# Fitting an antibody to the active site of thioredoxin

Let us begin with a tryptophan. It sits just before the two catalytic cysteines of our target, a thioredoxin from Actinomycetes, and offers a broad ring for a binder to lean against.

The target sequence: MAPKPVDALTETAFPDRVLAAETPVLIQFWAPWCAPCRMMTPIVEQIAEEQKGHLDVVKVNVDDEPALAIQHGVSSIPAFIVYADGERKEQWVGASPKPVLERTLAAYLR

The starting antibody Fv: VH: QVQLQESGPGLVKPSQTLSLTCSFSGFSFSTDQVFVGWIRQPSGKGLEWLAYIFYFGVTDYNPSLKSRLTISKDTSKNQVSLKITSVTAADTAVYFCARLDDYGFDYWGQGTLVTVSS VL: DIQMTQSTSSLSASVGDRVTITCRASQRISKGLAWYQQKPGKAVKLLIYYASRLESGVPSRFSGSGSGTDYTLTISSLQQEDFATYFCQQNYELPYTFGQGTKLEIK

Binder residues carry H: for the heavy chain or L: for the light, and target residues have no prefix. Numbering is sequential along each chain rather than by an antibody scheme. Every structure, and every verdict on binding, came from computation rather than measurement.

## Trial 1

In simulations of the complex, H:Q33V + H:Y103W was predicted to bind less favorably than the starting design. H:Q33 had hydrogen-bonded to the backbone of A95, while H:Y103 lay against our tryptophan, W33. Valine's side chain cannot make that bond, but the variant could not be placed reliably, so the cause remained uncertain. The starting design stayed.

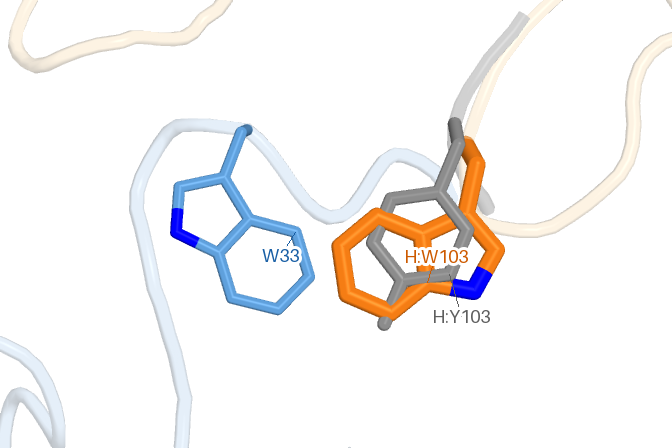
H:Y103W beside W33, with the old side chain gray, the new one orange and the target's residue blue. Throughout, dashed lines are the polar contacts of just the one model drawn; only those that persist from model to model count as bonds in the text.

## Trial 2

Given H:F35Y + H:F56H, the model expected diminished binding. H:F35 had covered A35, P36 and M39, and H:F56 had covered I43, A95, S96 and P97. Both replacements added polarity, perhaps unwelcome on these largely nonpolar surfaces, though no dependable structure emerged. Neither was kept.

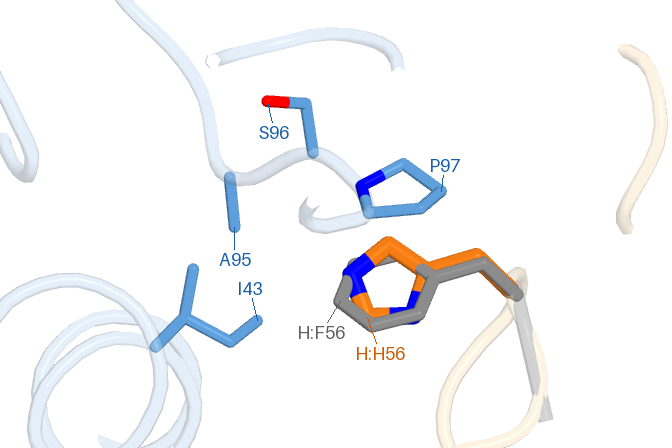
H:F56H, laid onto the earlier design's pose, with I43, A95, S96 and P97.

## Trial 3

With H:D102T + L:N91S, the binder was expected to bind much more tightly. Both original residues had only grazed the target. Now H:T102 rested on W33 and C34, and the backbone of L:S91 hydrogen-bonded to R38. Threonine plausibly spared the cost of burying a charge, and the smaller serine may have let R38 approach. The pair shared the credit and gave us the best design so far.

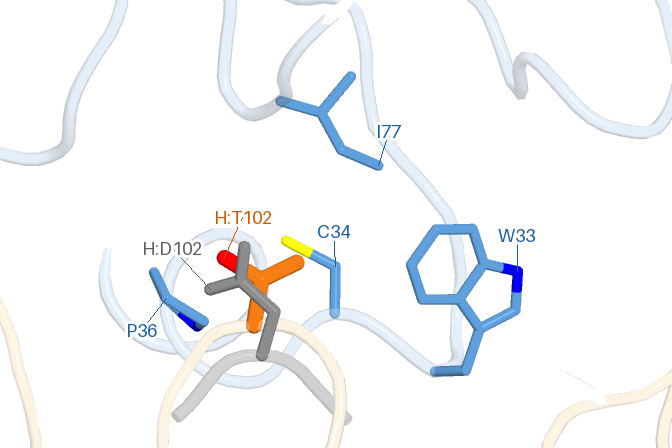
H:D102T with W33, C34, P36 and I77.

## Trial 4

The modelled H:F56T + L:Y92F variant was predicted to bind far less favorably than the best design so far and was dropped. L:F92 still met P32, as the tyrosine had. But where H:F56 had spanned I43, S96 and P97, threonine reached only P97. That suggested the missing ring was the larger problem.

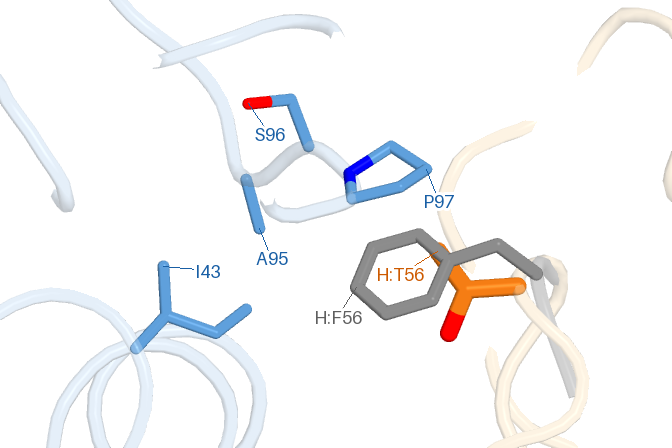
H:F56T with I43, A95, S96 and P97.

## Trial 5

For H:F35W + L:Y96V, the model predicted sharply diminished binding. H:F35 had fitted against A35, P36 and M39, and L:Y96 had both touched and hydrogen-bonded to R38. Tryptophan may have been too bulky, and valine lacked the hydroxyl, but the new geometry was uncertain. The pair was set aside.

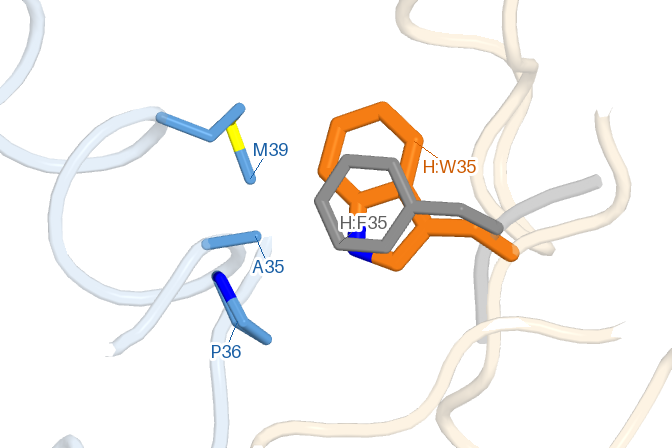
H:F35W with A35, P36 and M39.

## Trial 6

With H:Y55L + H:F56L, the binder was expected to hold much less tightly, and neither substitution was retained. Leucine could not reproduce the hydrogen bond from H:Y55 to the A95 backbone, and it might have covered I43, S96 and P97 less fully than H:F56. Without a trustworthy structure, both ideas remained inferences.

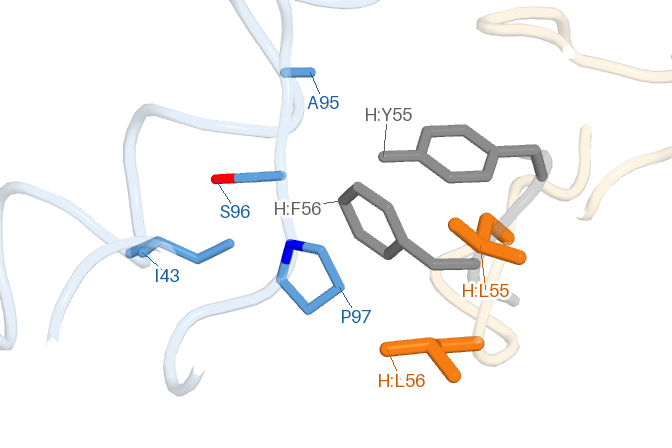
H:Y55L + H:F56L with I43, A95, S96 and P97.

## Trial 7

In simulations, H:F54Y + H:Y55M was computed to bind far less favorably than the best design so far and was discarded. H:F54 had nestled against P36, M39 and A95, where an added hydroxyl might have found no room. Methionine, meanwhile, removed the tyrosine that bonded to A95. The model settled on no clear arrangement.

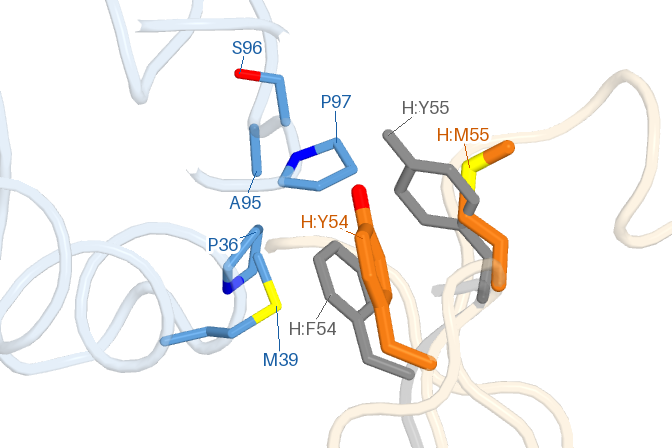
H:F54Y + H:Y55M with P36, M39, A95, S96 and P97.

## Trial 8

Given H:F35V + L:S91M, the model expected greatly reduced binding. Valine probably covered less of A35, P36 and M39, while the long methionine may have disturbed the backbone bond from L:S91 to R38. The new contacts could not be established, and the pair went no further.

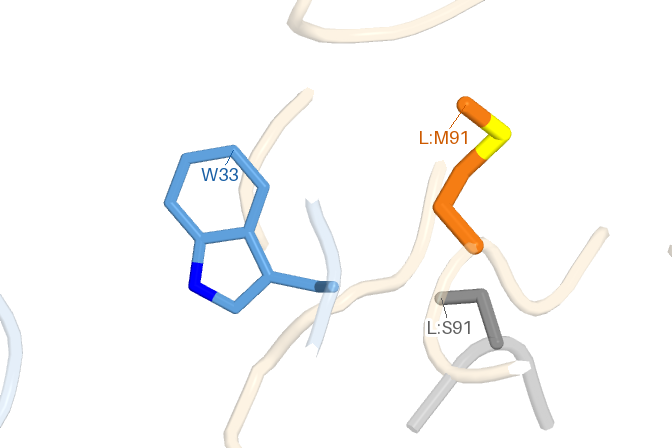
L:S91M with W33.

## Trial 9

With H:F35D + L:G32S, the predicted grip was much weaker. Aspartate put a charge where a ring had met A35, P36 and M39, a likely penalty. Serine added bulk where L:G32 had skimmed W33. This variant also lacked a reliable placement, and the design from trial 3 stood.

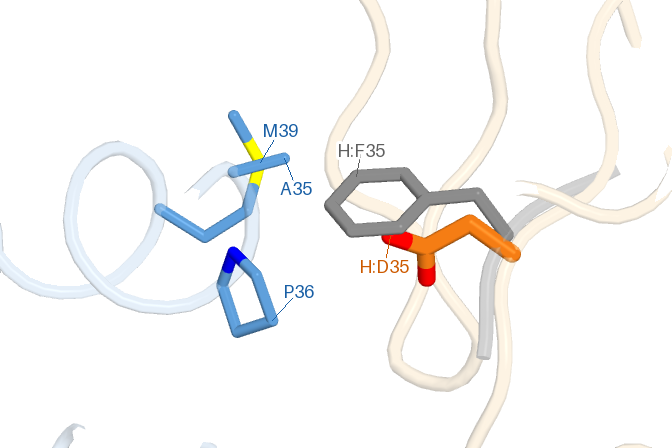
H:F35D, overlaid on the earlier design's pose, with A35, P36 and M39.

## Trial 10

In the simulated complex, H:V58S + H:G104A was predicted to bind more favorably than the best design so far and took its place. Serine touched M39 as valine had, and neither H:G104 nor H:A104 made steady contact with the target. The gains appeared elsewhere: H:Q33 settled against G94 and A95, and H:L100 against A35. The loops may have shifted, but contacts at the substituted positions did not explain the result.

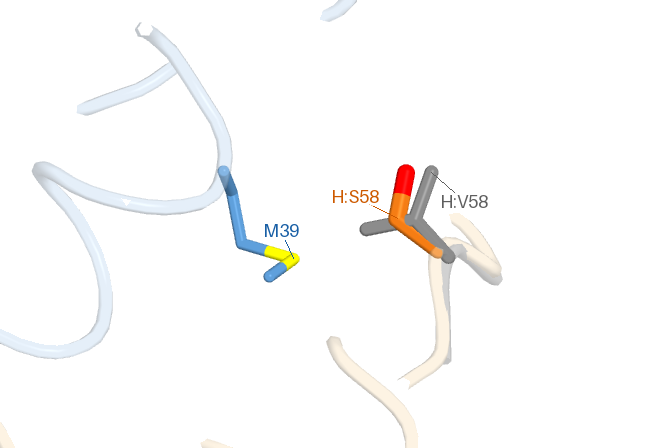
H:V58S with M39.

## Trial 11

Given H:T102D + L:S91D, the model expected severely diminished binding, so both were rejected. L:D91 preserved the backbone bond to R38 and added contact with W33. H:D102, however, only brushed the site where threonine had pressed on C34. H:Q33 also lost its packing against G94 and A95, and H:F56 left I43. Alongside trial 3, this suggested that a carboxylate suited the C34 region poorly.

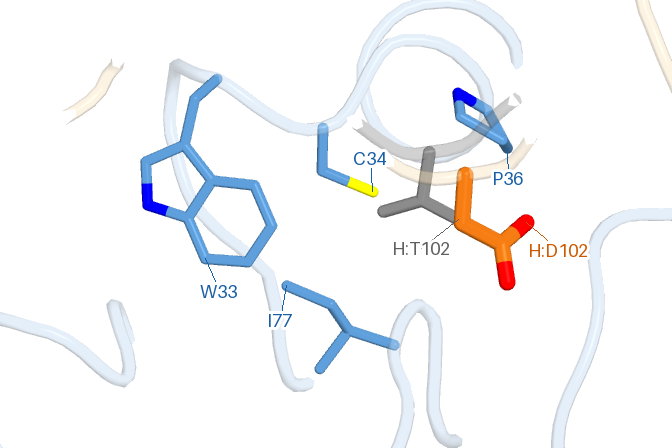
H:T102D with W33, C34, P36 and I77.

## Trial 12

With H:S58W + H:D60M, the binder was expected to bind less tightly. Tryptophan reached beyond M39 to P42 and I43, and methionine lay against M39, which aspartate had scarcely reached. Yet H:F56 lost I43, so the new ring may simply have displaced a useful neighbor. The pair was left behind.

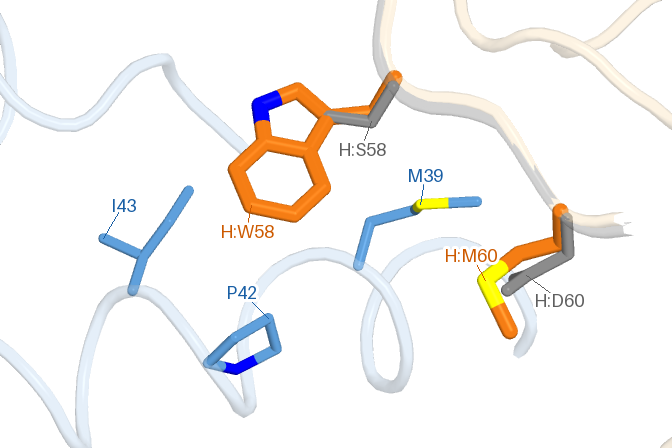
H:S58W + H:D60M with M39, P42 and I43.

## Trial 13

Simulations predicted that H:D60Y + L:G32A would bind far less favorably than the best design so far, which stayed in place. Glancing contacts became firm ones, H:Y60 on M39 and L:A32 on W33. But H:Y52 lost M39, H:Y55 lost its bond to A95, and H:F56 traded I43 for M39. The added bulk apparently unsettled the existing fit.

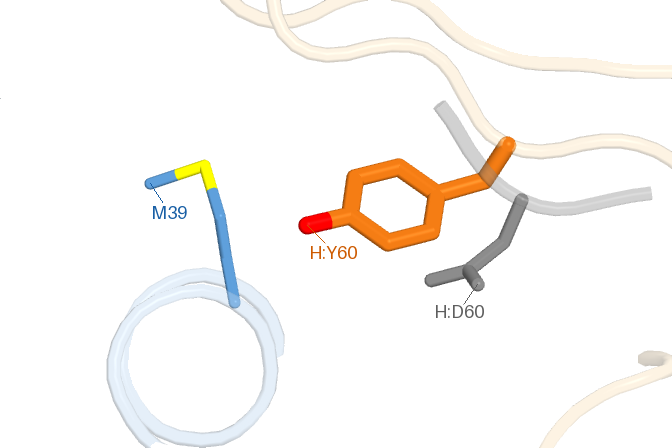
H:D60Y with M39.

## Trial 14

For H:D101L + L:S91V, the model predicted reduced binding, and neither was adopted. H:L101 stayed at the fringe near A35, much like the aspartate, while L:V91 lost the backbone bond to R38. H:Q33 also stopped packing against G94 and A95. H:Y52 gained a hydrogen bond to R38 and H:T102 met P36, seemingly too little to compensate.

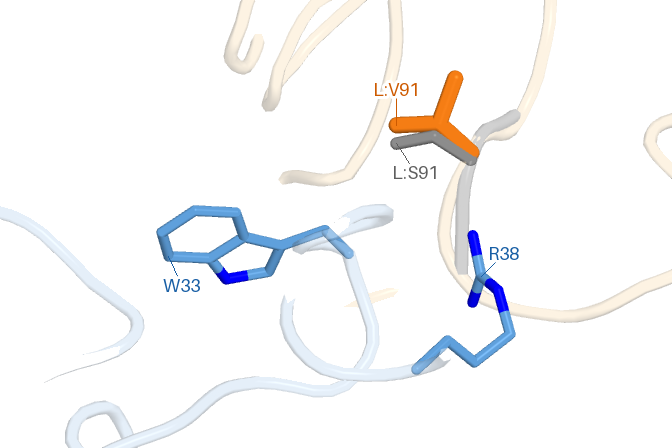
L:S91V with W33 and R38.

## Trial 15

With H:D60G + H:T102Y, the binder was expected to bind far less tightly, and the pair was dropped. Tyrosine kept C34, added P36 and formed a backbone-to-backbone hydrogen bond with A35. Glycine gave up a faint touch on M39, and L:L94 lost R38. These contacts did not readily explain so large a decline.

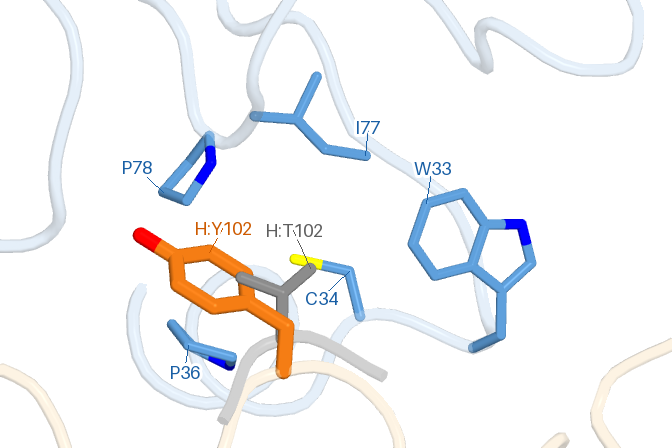
H:T102Y with W33, C34, P36, I77 and P78.

## What the predictions favored

The overall best came from trial 10. It carried H:V58S + H:D102T + H:G104A + L:N91S and was predicted to bind far better than the start, with a confidently modelled interface.

Its sequences: VH: QVQLQESGPGLVKPSQTLSLTCSFSGFSFSTDQVFVGWIRQPSGKGLEWLAYIFYFGSTDYNPSLKSRLTISKDTSKNQVSLKITSVTAADTAVYFCARLDTYAFDYWGQGTLVTVSS VL: DIQMTQSTSSLSASVGDRVTITCRASQRISKGLAWYQQKPGKAVKLLIYYASRLESGVPSRFSGSGSGTDYTLTISSLQQEDFATYFCQQSYELPYTFGQGTKLEIK

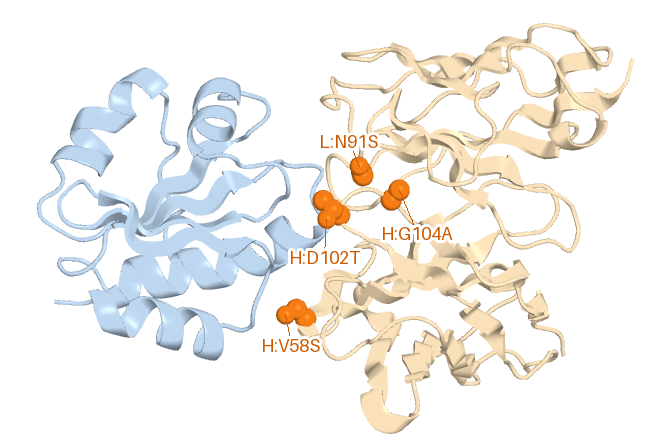
The whole final complex, with the target pale blue, the binder pale orange and side chains that differ from the start as orange spheres.

So what did this target want? Substitutions always came in pairs, so each lesson is an inference. The predictions favored phenylalanines at H:35, H:54 and H:56, covering the helix from A35 to I43 and the loop around A95. They favored hydrogen bonds from H:Q33 and H:Y55 to the A95 backbone, a small uncharged threonine at H:102 against C34, and tyrosines at H:103 and L:50 beside W33. For R38, they favored L:Y96 together with serine at L:91.

They disfavored pairs that resized those phenylalanines or made them polar, put a charge at H:35 or H:102, or crowded M39 from H:58 and H:60. New contacts were generally a poor trade when they cost established ones, particularly that of H:F56 with I43.